Interviewer: The starting design is an 87-residue minibinder with this sequence: GLRVRIRVRGSMIRIIISYSDDDDEEFEGEFIFDDEDEEEEDVEIEIEAEDVTKDEFLELYFELADLFVSGELTLSVVLALLEEFLS

Its target is a bacterial IS200/IS605 family transposase: MAGTYSQIYIHVVFAVKGRENLIHAAWKNELYSYIAGIINLKDQKAIIINGYTDHIHCFVGLKPSMAIADLVRDIKNNSSKFVNERRWVKGKFQWQEGYGAFSYGHSQIDRVYNYILNQEEHHRKKSFKEEYFDFLKKYEIAHDQKYLFDWIE

The predicted pose of the binder on its target:
Amino acid sequence: MAGTYSQIYIHVVFAVKGRENLIHAAWKNELYSYIAGIINLKDQKAIIINGYTDHIHCFVGLKPSMAIADLVRDIKNNSSKFVNERRWVKGKFQWQEGYGAFSYGHSQIDRVYNYILNQEEHHRKKSFKEEYFDFLKKYEIAHDQKYLFDWIE
Amino acid sequence: GLRVRIRVRGSMIRIIISYSDDDDEEFEGEFIFDDEDEEEEDVEIEIEAEDVTKDEFLELYFELADLFVSGELTLSVVLALLEEFLS
Repeated sequence: MAGTYSQIYIHVVFAVKGRENLIHAAWKNELYSYIAGIINLKDQKAIIINGYTDHIHCFVGLKPSMAIADLVRDIKNNSSKFVNERRWVKGKFQWQEGYGAFSYGHSQIDRVYNYILNQEEHHRKKSFKEEYFDFLKKYEIAHDQKYLFDWIE
Repeated sequence: GLRVRIRVRGSMIRIIISYSDDDDEEFEGEFIFDDEDEEEEDVEIEIEAEDVTKDEFLELYFELADLFVSGELTLSVVLALLEEFLS
């Protein structure tokens, strides 16, 4: 009878300050590898690190004793320092304040993994303008019915 | 079903979306971002929807994640998305 193992999976997302497109193809994989290293050194499982020119997605197997906010802070602090020490960016490289995080069980691993894996293709097929227009279409529907938000108050 | 909790403190917005069902599956997503158009009034909003499936919840999460990374996530955008999602 082994001790109980709990496996929590998280998806973490964070963006470059100001959403500037600073993460260059020439060094992005070295950054991803460094981020995976930070996660592994914290004794968590880095499953996939991916992203685009202005953001990072991390898929992590997390031990229950690890606070998500602490892990995210360590990732962001150490990775920004790494980018700056490598002088890959003119000026100071910074991450934007805030993050997104999602925890889930085994049943959704493939969907989250594929979403993260396909970030380059996802953003290549959807330019910022196309994503903005898709959003506006949804937003204009809601704006035409402004009073529909009364129930949210 | 879906549960959404939105907390506004100054210009910082925290959104927690969670899902649970009768099979004891639980998912929770969280976004923390700055909405410069928000003022200092503290607000807390809670929304529940029992009809939401796991697949629909994940689609909502992925749309919020896309908006977050593009810098387009604001309180107004979240509320509009939820309205469309729940309609």

How does the binder sit on it?

Designer: The prediction cannot place it with any certainty. Every structure and binding effect here comes from a computer model's assessment of the interface, and none is measured.

Interviewer: The first round makes L67P in the binder's first helix, with L79S and E83M in its second. What happens?

Designer: The old residues have no dependable contacts, and computed binding goes down. The variant is also unplaced, though proline may disrupt the helix. The starting design remains the current lead.

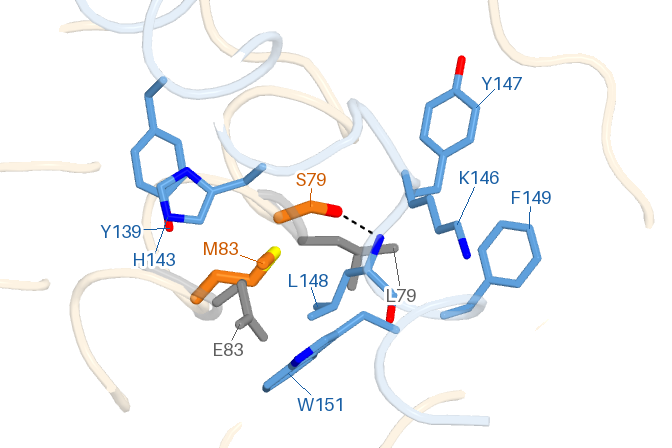
E83M and L79S near target H143, L148 and F149, with old side chains gray, new ones orange and target residues blue. Throughout, dashed lines are the polar contacts of just the one model drawn; a bond that most other predictions lack is treated as absent in the text.

Interviewer: What about F27L in the third strand, with E59W and V69N in the first helix?

Designer: Again there are no trustworthy contacts to start from. The calculation disfavors the set, and with the placement still uncertain, contacts cannot say why.

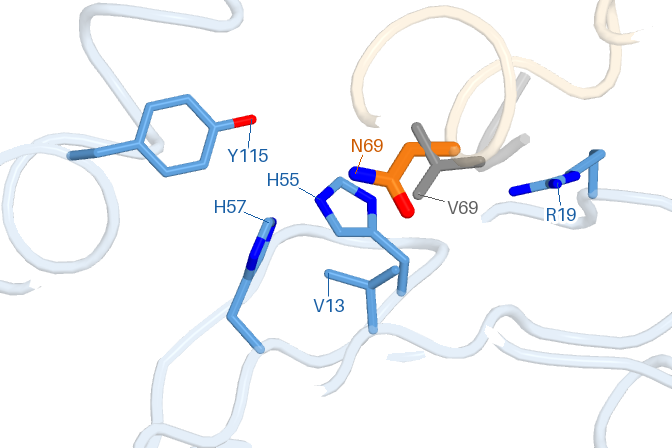
V69N near target V13, R19 and H55.

Interviewer: And F27L alone?

Designer: F27 has no established partner, and computed binding is about unchanged. The binder still finds no definite position, so the substitution is dropped.

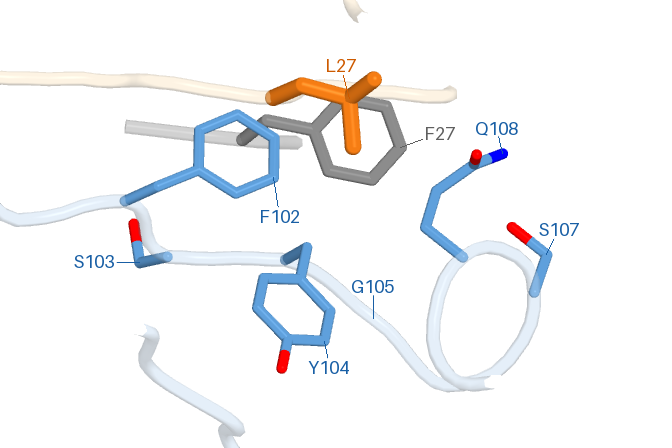
F27L near target F102, Y104 and Q108.

Interviewer: Next come I32V and D34P in the third strand, with L58I in the first helix.

Designer: None of the old residues has reliable contacts. This variant is predicted to bind better and becomes the current lead, now with a defined position. V32 lies against target G98 and Y99 and forms a backbone hydrogen bond with Y99, as paired strands do. P34 grazes target Q96 and E97, while I58 rests on target Q108 and R111. Strand pairing supported by a helix plausibly explains the gain, but no single substitution can be credited.

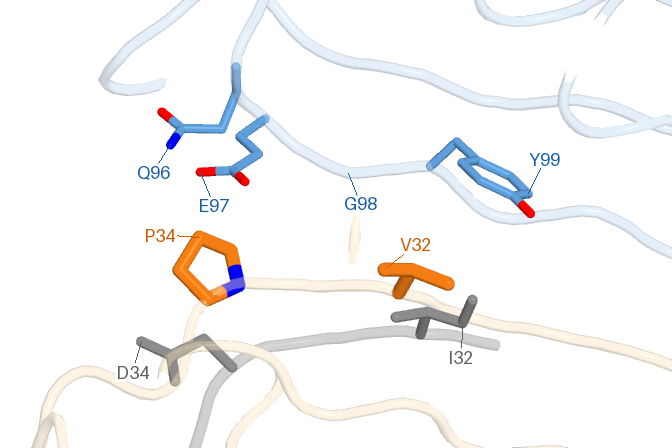
I32V and D34P beside target Q96, E97, G98 and Y99.

Interviewer: How about R14M in the second strand, with E30D and F31I in the third?

Designer: R14 skims target Y99, E30 lies against Y99 and pairs backbones with target A101, and F31 covers target G100. Computed binding goes down sharply, and the defined placement is lost. Aspartate suits strands less well than glutamate, and isoleucine lacks a flat ring to lay over glycine, so either might undermine the pairing.

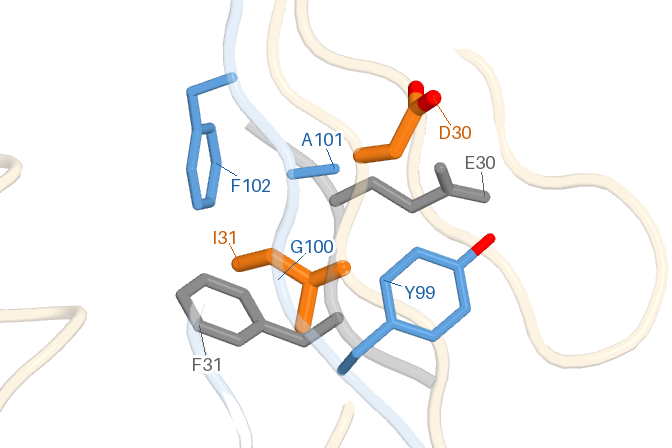
E30D and F31I beside target Y99, G100 and A101.

Interviewer: What does E28T do on that same strand?

Designer: E28 hydrogen-bonds to target S103 through its backbone. Predicted binding stays about level, so the lead stands. The binder shifts but keeps those bonds, probably because they need no particular side chain.

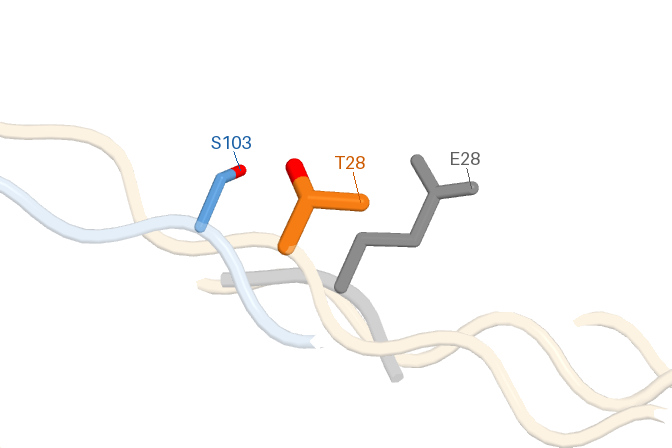
E28T beside target S103.

Interviewer: The next round combines V32I, P34F and I58L.

Designer: V32 pairs with target Y99, P34 brushes target Q96 and E97, and I58 meets target Q108 and R111. The variant is predicted to bind more weakly and cannot be placed reliably. Positions 32 and 58 revert to their starting residues, which again suggests that something in this trio matters, without showing what.

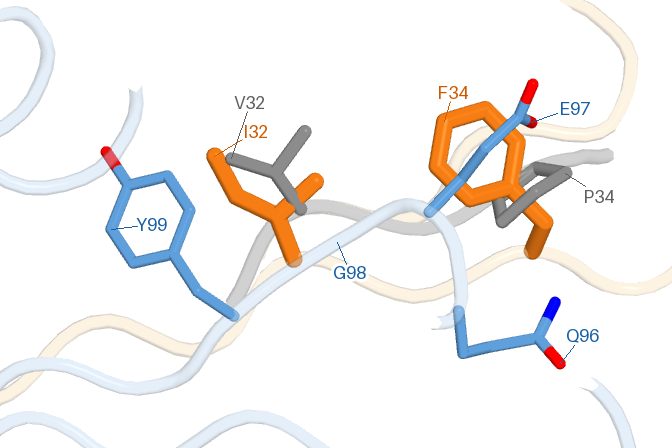
V32I and P34F near target Q96, E97 and Y99.

Interviewer: And V43A, in the fourth strand?

Designer: V43 has no lasting contact with the target. The calculation has no real preference, likely because alanine makes none either. Valine stays.

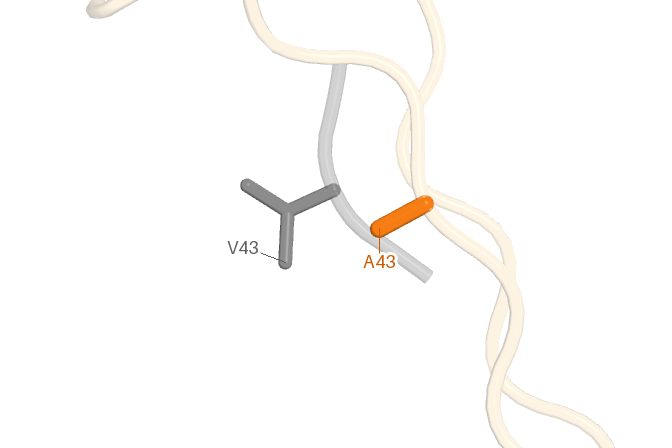
V43A, with no target residue near enough to draw.

Interviewer: What of E25M and F31K in the third strand, plus L67G in the first helix?

Designer: E25 just reaches target S107, F31 covers target G100, and L67 has no regular target partner. The set is strongly disfavored by the calculation, and the binder's position becomes uncertain. Lysine puts a charge where a ring sat, and glycine may loosen the helix, but their effects cannot be separated.

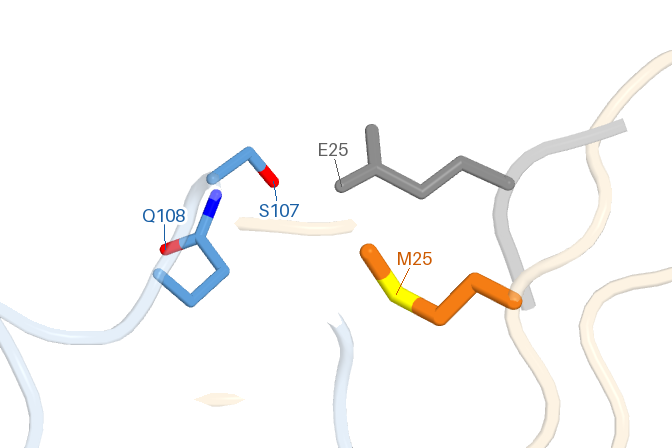
E25M near target S107 and Q108, with the variant laid onto the earlier design's pose.

Interviewer: Next is A65V, in the first helix.

Designer: A65 only brushes target Y115. Computed binding goes up, making this the current lead. Valine nestles against target H11 and Y115, so its extra methyl groups probably fill space that alanine leaves open. Elsewhere, binder E25 gains a hydrogen bond to the backbone of target S107, and binder I58 and Y61 settle against target Y104. Packing is lost between binder V32 and target G98, and between binder F62 and target R111.

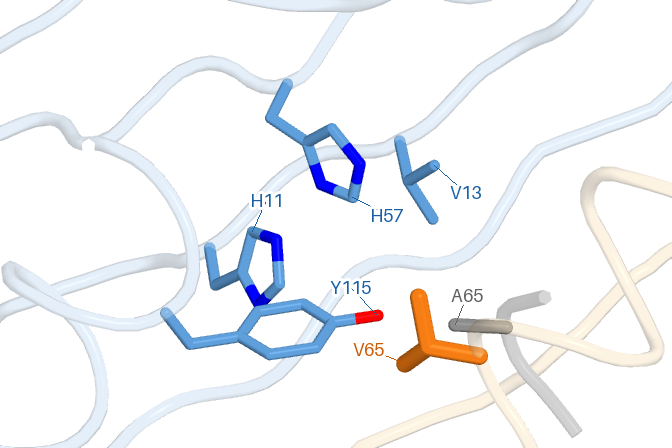
A65V among target H11, V13, H57 and Y115.

Interviewer: How does F27L fare on this lead?

Designer: F27 now rests against target Y104 and Q108. The variant is predicted to bind worse. Leucine touches target F102 and Y104 but loses Q108. Binder F68 gains contact with target F14, while binder E25 and V69 lose hydrogen bonds to target S107 and R19 respectively. The larger ring seems to help seat the strand, a role that may only matter once the binder has a defined position.

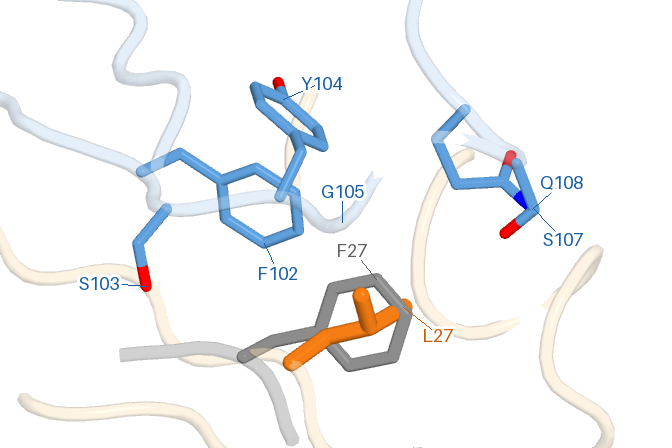
F27L beside target F102, Y104, S107 and Q108.

Interviewer: Then S11G in a loop, E28T again, and Y61L in the first helix?

Designer: S11 has no persistent target contact, and E28 pairs with target S103. Y61 hydrogen-bonds to target H11 and Y104 and lies against both, as well as target F102. The variant is predicted to bind more tightly, and all three substitutions join the current lead.

G11 stays uninvolved, T28 keeps the backbone pairing, and L61 still meets target F102 and Y104. The binder shifts, its V65 trading target H11 for V13 and F102, and its F31 leaving target G100. The smaller leucine may let the helix settle onto this hydrophobic patch, though it is never tested alone.

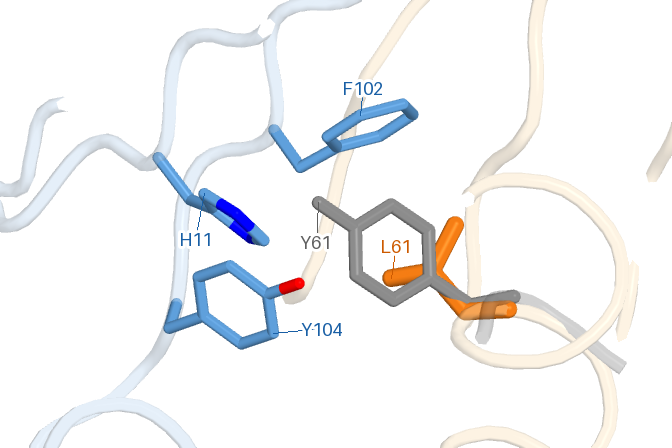
Y61L beside target H11, F102 and Y104.

Interviewer: What about E59D, in the same helix?

Designer: E59 makes only glancing contact with target R111. Computed binding holds roughly steady, and the substitution is not kept. Aspartate does form a salt bridge with R111, but the cost of shedding water may offset the attraction.

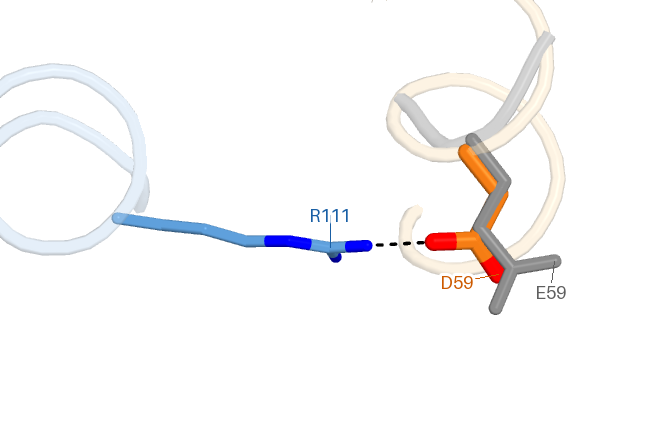
E59D beside target R111.

Interviewer: Now M12R in the second strand, F27L, and A49S in the fourth strand.

Designer: M12 leans on target E97, F27 spans target Y104, G105 and Q108, and A49 has no consistent target partner. This variant is predicted to bind far worse. Neither R12 nor S49 holds a target contact, and L27 retains only target Y104. Binder T28 gains a hydrogen bond to target S103, but binder E25 loses its bonds to the backbone of target H106 and S107. That resembles F27L alone on the previous lead, though the other substitutions may contribute.

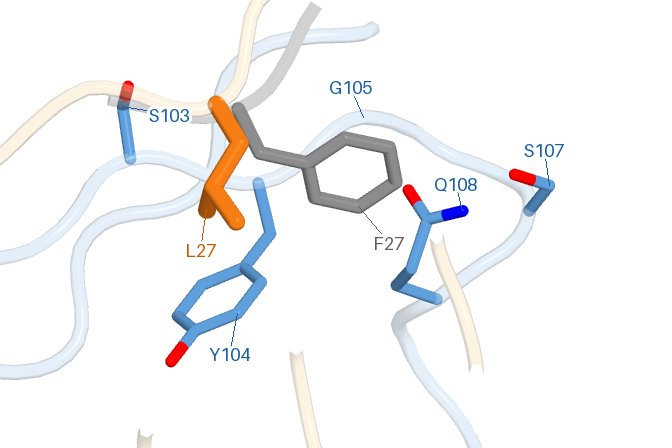
F27L near target Y104, G105 and Q108.

Interviewer: And F27L with P34Y in the same strand and F62Y in the first helix?

Designer: F27 has those same partners, P34 rests on target E97, and F62 lies against target R111, V112 and Y115. Computed binding goes down steeply. L27 keeps only target Y104, Y34 has no stable contact, and Y62 keeps only target Y115. Binder E25 again loses its bonds to the target's backbone. The added hydroxyl at 62 may fit poorly near target V112, but the blame cannot be apportioned.

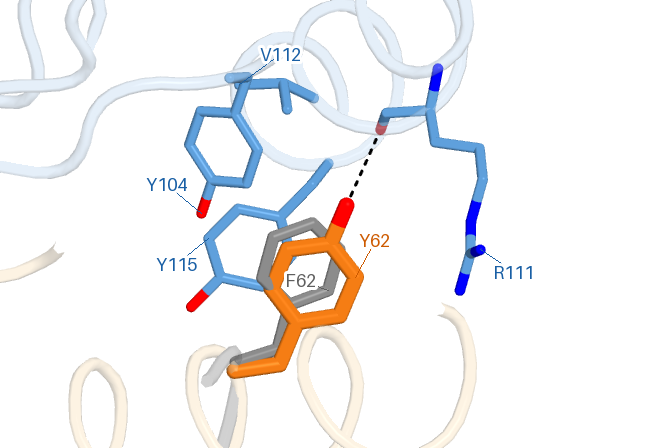
F62Y among target Y104, R111, V112 and Y115.

Interviewer: What if M12R and F27L come with E40D, in a loop?

Designer: M12 touches target E97, F27 covers target Y104, G105 and Q108, and E40 has no settled contact. The calculation disfavors this combination. R12 now forms a salt bridge with target E97, and D40 stays uninvolved. Yet L27 again holds only target Y104, and binder E25 loses its bonds to the backbone of target H106 and S107. The new charge pair apparently cannot compensate.

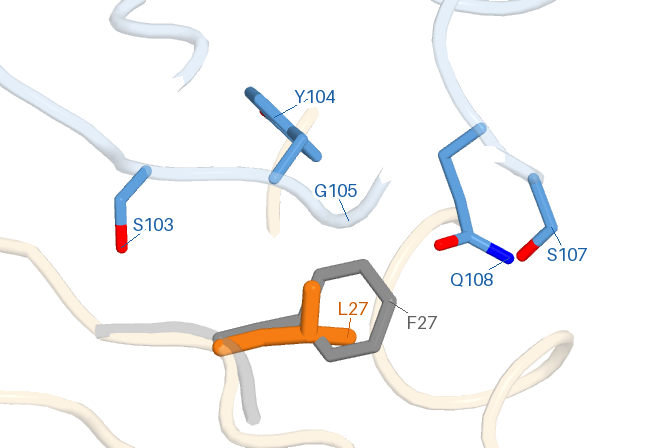
F27L beside target Y104, G105 and S107.

Interviewer: How about E36N in a loop, I58V in the first helix and E83Q in the second?

Designer: E36 grazes target Q96, I58 contacts target Y104, Q108 and R111, and E83 skims target H143. Predicted binding is much the same, so the lead stands. N36 and Q83 hold no contacts, while V58 loses target Y104 but keeps Q108 and R111. The lost contacts appear to be minor.

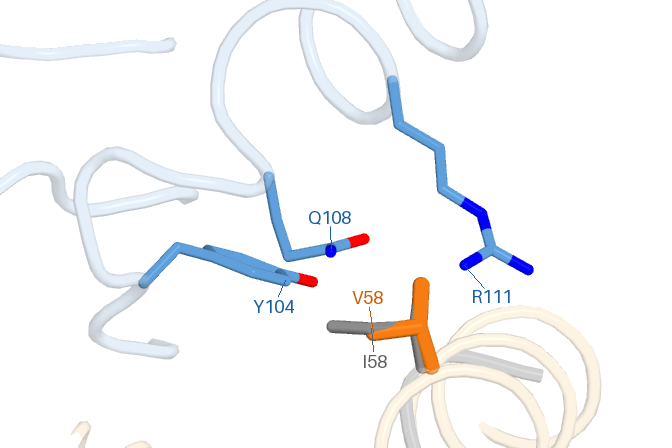
I58V beside target Y104, Q108 and R111.

Interviewer: Which design comes out best overall?

Designer: The one carrying S11G, E28T, I32V, D34P, L58I, Y61L and A65V, which has a confidently modelled interface and is predicted to bind far better than the start: GLRVRIRVRGGMIRIIISYSDDDDEEFTGEFVFPDEDEEEEDVEIEIEAEDVTKDEFIELLFELVDLFVSGELTLSVVLALLEEFLS

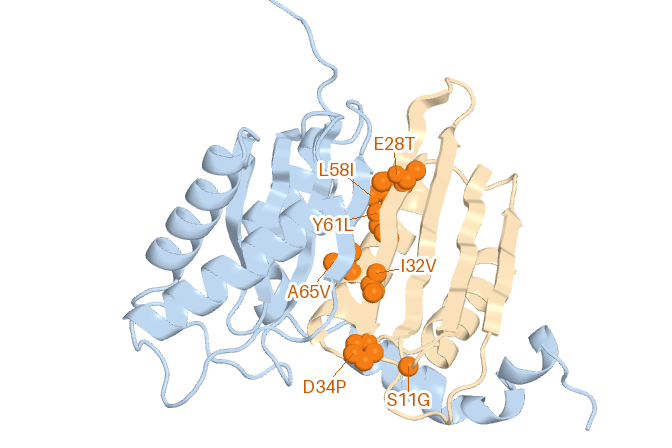
The final complex, with the target pale blue, the binder pale orange and side chains that differ from the start as orange spheres.

Interviewer: So what does this target want from a binder?

Designer: The predictions favor a strand paired with the target's own, backed by a hydrophobic helix. Binder T28, E30 and V32 pair backbones with target S103, A101 and Y99, and position 28 accepts either glutamate or threonine. Phenylalanine is preferred at binder position 27, over target Y104, G105 and Q108, while the carboxylate of binder E25 hydrogen-bonds to the target loop at H106 and S107.

On the binder's first helix, nonpolar I58, L61, F62 and V65 cover the patch around target V13, F102, Y104, V112 and Y115. Valine over alanine at 65 is the one gain seen in isolation. Binder D55 and D66 add polar links to target R111 and H122 respectively, and aliphatic side chains on the second helix meet target Y132, L136, L148 and F149.

The predictions argue against leucine at 27. Less certainly, since these substitutions come in groups, they disfavor losing the ring at 31, adding a hydroxyl at 62, or putting proline or glycine at 67. An extra salt bridge is not enough in itself to raise computed binding.